The target is a Knr4/Smi1-like domain-containing protein from Alteromonadales.

Target sequence: MIKLLPTEYKEYLEFTKIYYGETSLDNADYFDLEPLHSIQELNDDIKINEYVPGFIAFASNGGGEIYAFNPAGEIFLLPLIGMANDTAIKVADSWQHFLNHVVST

Starting minibinder: PPEADLTVNERMERRARRFMAVQDAVLERLLEEAGDDPEATAAVDDTIERFAKFKGRVLRRFEERRAAQ

Modelled complex:
């Protein structure tokens, strides 16, 4: 499952000290990145392949919503209750787009 | 305390606990709506289990961050 993560995201995780924070994105306020070694467990725990095949979860907002990449590397928020393609909300075009909107603290 | 006095992690935890309470209430209502239907009950039970694992991950992370201060 880790090889489904965009290369730019895996590179970010190798060197970052910022694993959680706020964004200025319209449909996303907080993020909390899952450690790389736990990505498989996160996706297994929420059964992402059963509900929205092709997505890979990588973070949460702490409020019952999961950030996930689609196969094209676009970022969506997925609700845990009622998780489905039609409840997914696109929040960013790519990891770089998301990262450009992380609020400095 | 006012939100301006909280760290980002503290604001995230306060928000998360509030939303977890809301989501628990939603799951209780869904279980009531499932009634005696075993397929509907099993689907709600699956969601309860998935949400419980998610909450455990989130709360453990907030606790670890507080302990590291």
């Amino acid at each position: 499952m880790i090889k489904l993560l965009p290369t730019e995201y895996k590179e970010y995780l190798e060197f970052t000290k910022i694993y959680y924070g706020e964004t200025s994105l319209d449909n996303a306020d907080y993020f909390d990145l899952e450690p790389l070694h736990s990505i498989q467990e996160l996706n297994d725990d929420i059964k992402i392949n059963e509900y929205v095949p092709g997505f890979i979860a990588f973070a949460s907002n702490g409020g019952g919503e999961i950030y996930a990449f689609n196969p094209a590397g676009e970022i969506f928020l997925l609700p845990l209750i009622g998780m489905a393609n039609d409840t997914a909300i696109k929040v960013a075009d790519s990891w770089q787009h998301f990262l450009n909107h992380v609020v400095s603290t | 305390p006012p939100e301006a006095d909280l760290t980002v992690n503290e604001r995230m935890e306060r928000r998360a606990r509030r939303f977890m309470a809301v989501q628990d209430a939603v799951l209780e209502r869904l279980l009531e709506e499932a009634g005696d239907d075993p397929e509907a009950t099993a689907a709600v039970d699956d969601t309860i289990e998935r949400f419980a694992k998610f909450k455990g991950r989130v709360l453990r992370r907030f606790e670890e961050r507080r302990a590291a201060q």

All structures and binding effects here are predicted by computer, not measured in a lab.

What does L27Y/D46Q do? The binder's L27 rests on target I81, while D46 forms a salt bridge with target K47 and a hydrogen bond with Y51.

Result: Predicted affinity is lower. Neither new residue holds a steady contact, so the lost charge pair, the lost packing or both may be responsible.

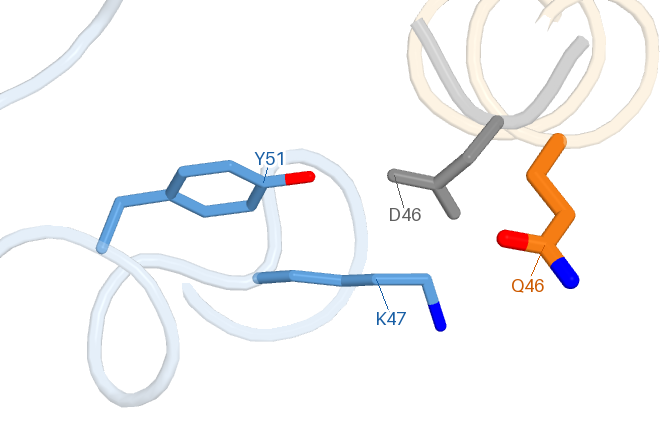
D46Q beside target K47 and Y51, with the old side chain gray, the new one orange and target residues blue. Dashes in these pictures mark polar contacts in a single prediction; the description keeps to bonds found in a majority of the models.

How does M12A/L30Y fare? M12, on the binder's first helix, lies against target Y20, Y30 and D32. L30 only grazes target I81.

Result: This candidate has lower predicted affinity. Alanine reaches only target Y30, probably leaving the patch underfilled, and the new tyrosine adds no real contact.

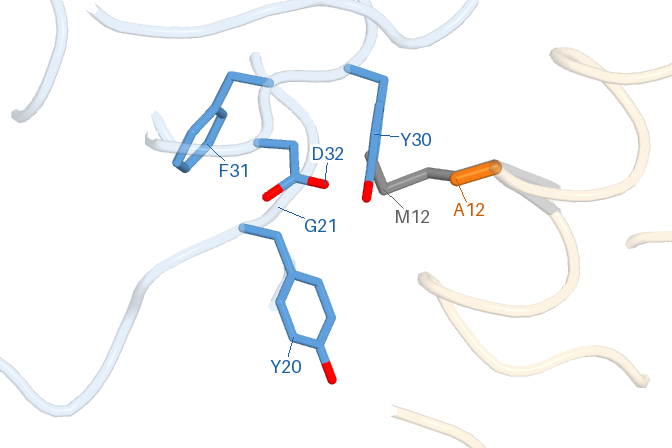
M12A with target Y20, Y30 and D32.

What about Q23M/R50Y/R57N? Q23 touches target I81. On the second helix, R50 lies along target I46, K47 and Y51 and hydrogen-bonds to the I46 and L80 backbones. R57 forms salt bridges with target E34, E41 and D45.

Result: Predicted affinity is much lower. Methionine keeps the I81 contact, but tyrosine loses the backbone bonds and asparagine barely reaches the acidic cluster. Both arginines plausibly matter.

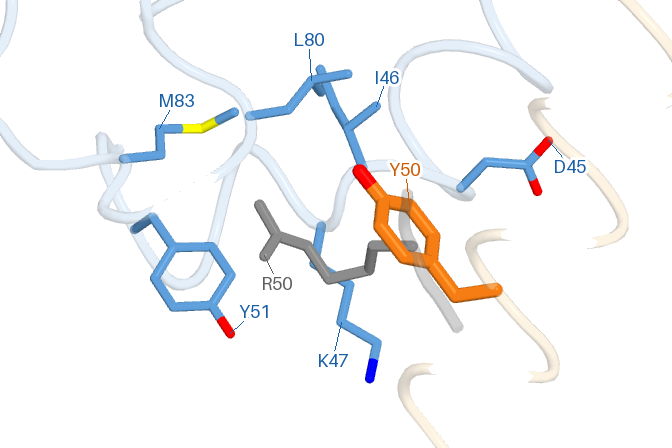
R50Y among target D45, I46, K47, Y51 and L80.

What happens with N9S/L30I/R57V? N9 sits against target Y20, L30 is at the fringe of I81, and R57 faces the acidic cluster.

Result: The prediction is for much lower affinity. Serine still meets Y20, while isoleucine and valine make no steady contact. The vanished salt bridges are the likeliest cause.

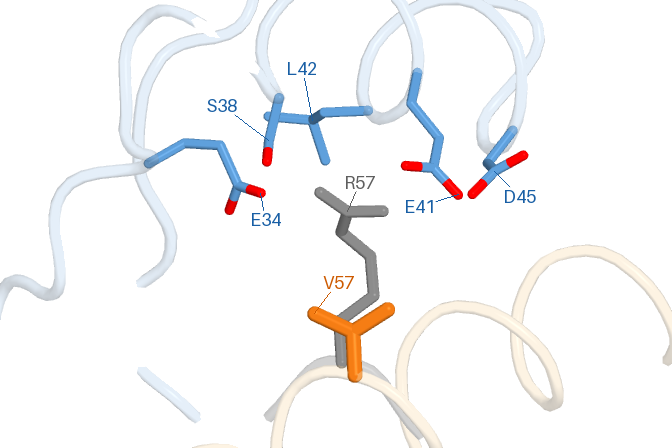
R57V with target E34, E41, L42 and D45.

How does Q23R/R61Y compare? Q23 leans on target I81, and R61 pairs with target D32 and E34.

Result: Affinity is predicted to be much lower. The complex cannot be modelled confidently, so its contacts are unknown, though removing a positive charge from that acidic pair may contribute.

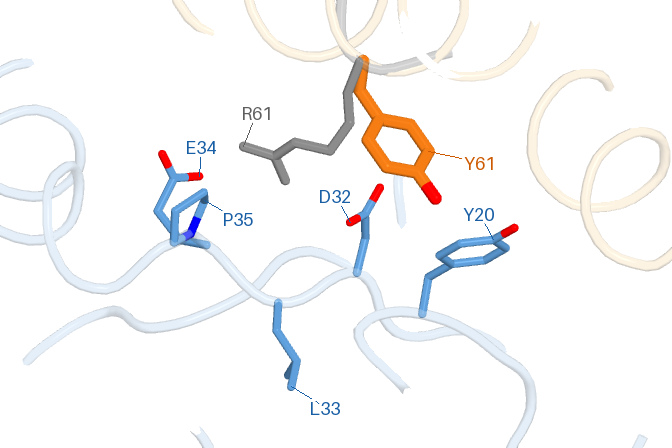
R61Y, overlaid on the parent's pose, near target D32 and E34.

What comes of N9S/M12Q? Both original residues touch target Y20, and M12 also covers Y30 and D32.

Result: Predicted affinity is higher, and this becomes the parent sequence. S9 stays on Y20, while Q12 lies on Y30 and hydrogen-bonds to the target's F31 backbone. A long polar side chain may suit this spot by satisfying exposed backbone, but neither mutation is tested alone.

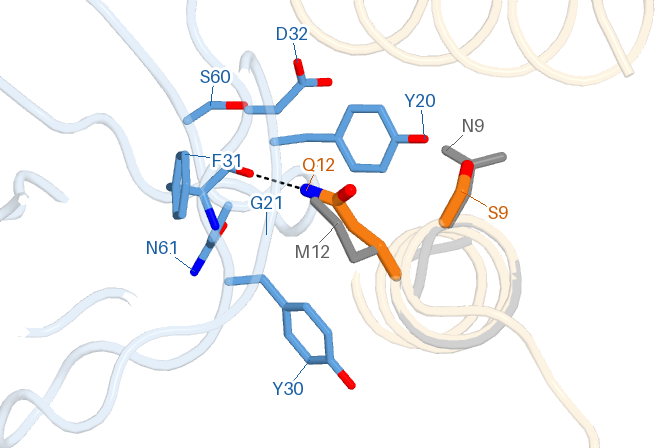
M12Q and N9S with target Y20, Y30 and F31.

What does V8P/Q12M do? V8 touches target G21, S104 and T105, and Q12 bonds to the F31 backbone.

Result: Much lower affinity is predicted. Proline keeps only T105, and methionine packs on Y30, F31 and D32 without the hydrogen bond. Either loss could contribute.

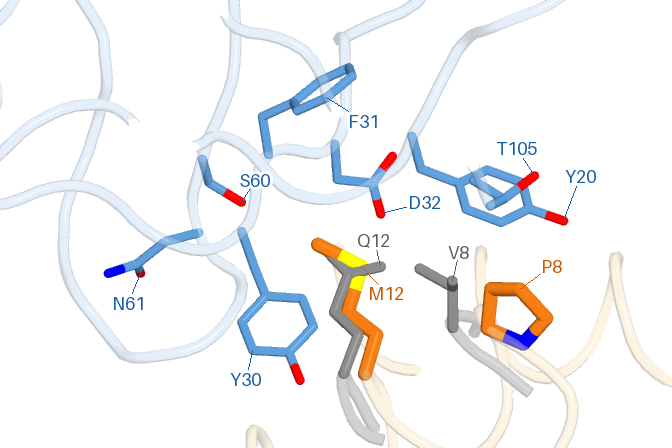
Q12M and V8P near target Y30, F31, D32 and T105.

And A16N/R57Y? A16 sits against target G62. Besides its salt bridges, R57 touches target L42 and bonds to the S38 backbone.

Result: Predicted affinity is lower, despite new hydrogen bonds from asparagine to G62 and from tyrosine to E41, L42 and D45. Neutral bonds apparently do not replace a positive charge here, though the asparagine may share the blame.

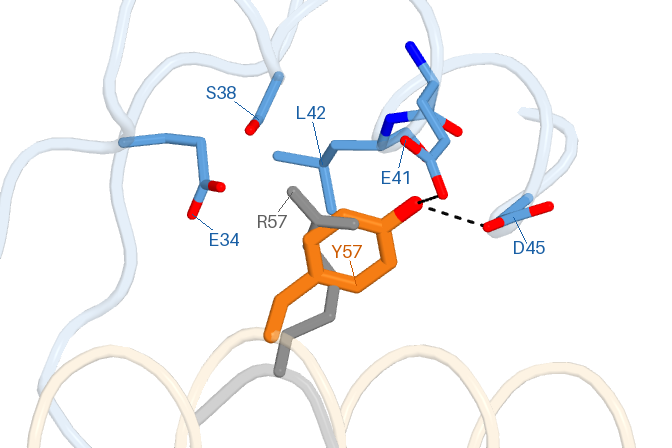
R57Y facing target E34, E41, L42 and D45.

How does R11H/Q23E/R57M fare? R11 pairs with target E22 and lies on Y30, Q23 touches I81, and R57 engages the acidic cluster.

Result: This candidate's predicted affinity is much lower. Glutamate still touches I81, but histidine loses contact and methionine keeps only L42. Stripping positive charge from an acidic surface is the probable cost.

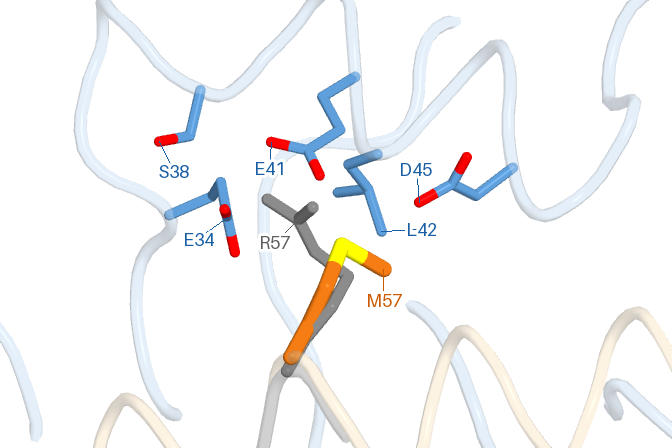
R57M with target E34, E41, L42 and D45.

What about R11F/R50Q? R11 binds target E22 and Y30, while R50 reaches the I46 and L80 backbones.

Result: Predicted affinity is far lower, and no reliable binding arrangement emerges. Phenylalanine cannot form a salt bridge and glutamine is shorter than arginine, but these explanations remain guesses.

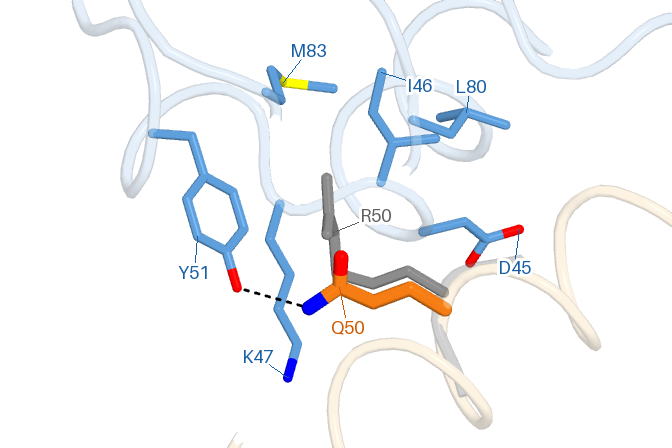
R50Q near target I46, K47, Y51 and L80.

What happens with Q23L/D46F/T47V? Q23 and T47 both touch target I81. D46 bonds to target K47 and Y51, close to the like charge of E50.

Result: Affinity is predicted to be much lower. Valine holds on to I81, leucine drifts off and phenylalanine just brushes Y51. Hydrophobic bulk seems a poor substitute for the aspartate's polar bonds.

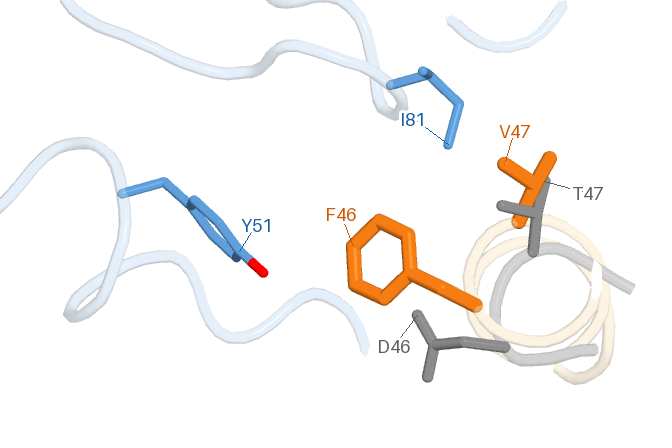
D46F and T47V with target Y51 and I81, the parent overlaid on the candidate's pose.

How does E3D/F19I/R61N compare? E3, in a binder loop, skims target Y30, and F19 covers G63. R61 pairs with target D32 and E34 and bonds to the L33 backbone.

Result: The predicted affinity is lower. Aspartate makes no steady contact and isoleucine stays on G63. The asparagine scarcely reaches either acid, which is probably the main loss.

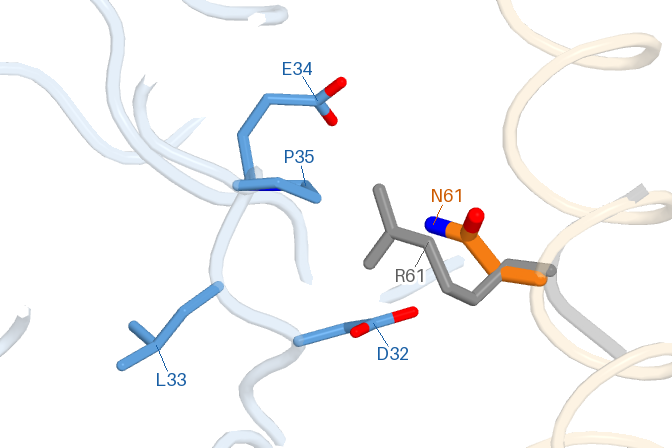
R61N beside target D32, L33 and E34.

What does S9F/L30V do? S9 meets target Y20, and L30 is barely in touch with I81.

Result: Predicted affinity is much lower. Neither replacement keeps a steady contact, and the binder's V8 slips off target S104 and T105. Phenylalanine may be too bulky here, although the contacts hardly explain so large a drop.

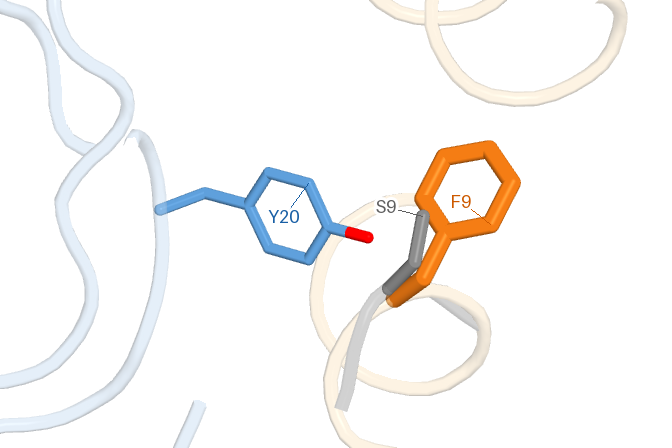
S9F near target Y20.

What comes of A16Q/F51Q? A16 rests on target G62, and F51 on target L80.

Result: This pair gives much lower predicted affinity. Q16 hydrogen-bonds to the G62 and G63 backbones, yet the binder's F54 loses G62, suggesting crowding. Q51 still touches L80, but is likely a poorer partner for leucine.

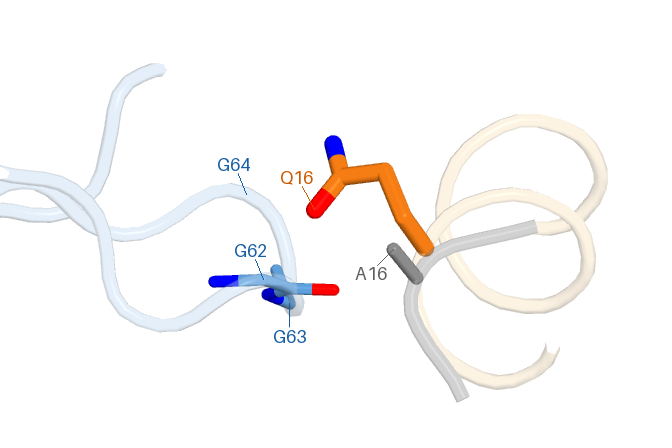
A16Q against target G62, G63 and G64.

How does R11Y/R61H fare? R11 forms a salt bridge with target E22, and R61 with D32 and E34.

Result: Much lower affinity is predicted. Tyrosine finds no steady partner, and the binder's V8 loses its contacts with G21, S104 and T105. Histidine hydrogen-bonds to D32 and E34 but is mostly uncharged, so it probably attracts them less.

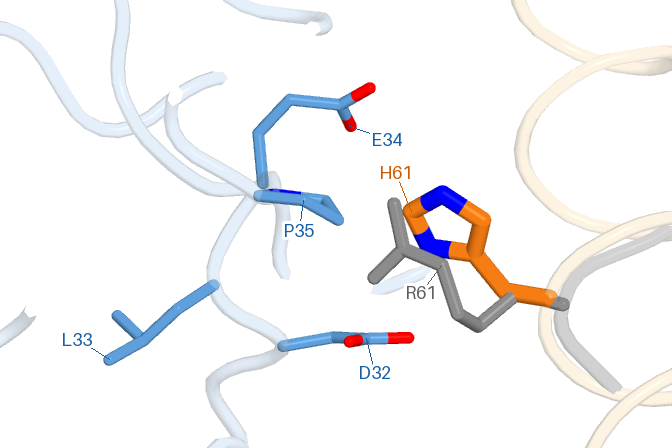
R61H with target D32, L33 and E34.

What about R15K/D46E/V58S? R15 pairs with target D29 and lies on Y30, D46 bonds to K47 and Y51, and V58 touches G62.

Result: Predicted affinity is higher, and these mutations are kept. K15 and E46 preserve their charges and partners, while S58 adds a hydrogen bond to the target's G62 backbone. That bond may help, even as R57 loses target E41, but the mutations cannot be credited separately.

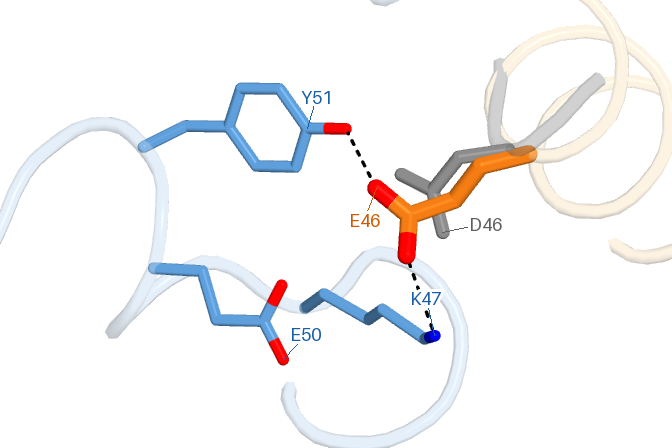
D46E with target K47, E50 and Y51.

The best design overall carries N9S/M12Q/R15K/D46E/V58S. Its modelled interface is confident, and its predicted affinity is much higher than the starting design's.

Final sequence: PPEADLTVSERQERKARRFMAVQDAVLERLLEEAGDDPEATAAVDETIERFAKFKGRSLRRFEERRAAQ

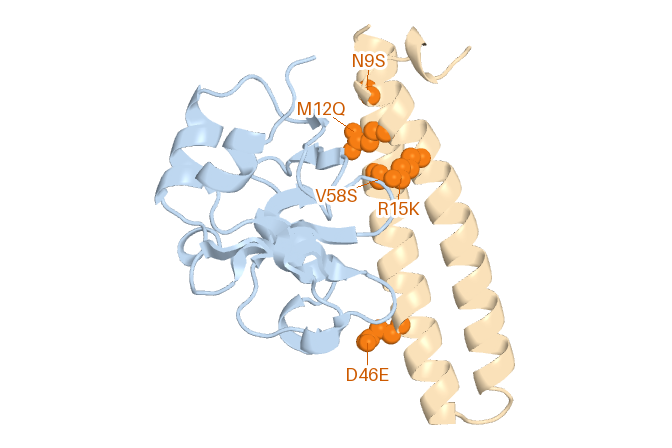
The final complex, with the target pale blue, the binder pale orange and mutated side chains as orange spheres.

So what does this target want? With the caveat that mutations were always tested in groups, the predictions favor positive charges facing its acidic surface: binder R11 at E22, K15 at D29, R57 at E34 and D45, and R61 at D32 and E34. They also favor R50 reaching the target's I46 and L80 backbones, and an acid at binder position 46 for target K47 and Y51.

Hydrophobic packing comes from binder V8 near target Y20, F19 and F54 over the G62–G64 loop, and L27 and F51 on I81 and L80. The favored design keeps binder positions 9 and 16 small, and uses polar Q12 and S58 to bond to target backbone. The predictions argue against trading charged anchors for neutral or aromatic residues, or adding bulk beside the glycine loop, even when new hydrogen bonds appear.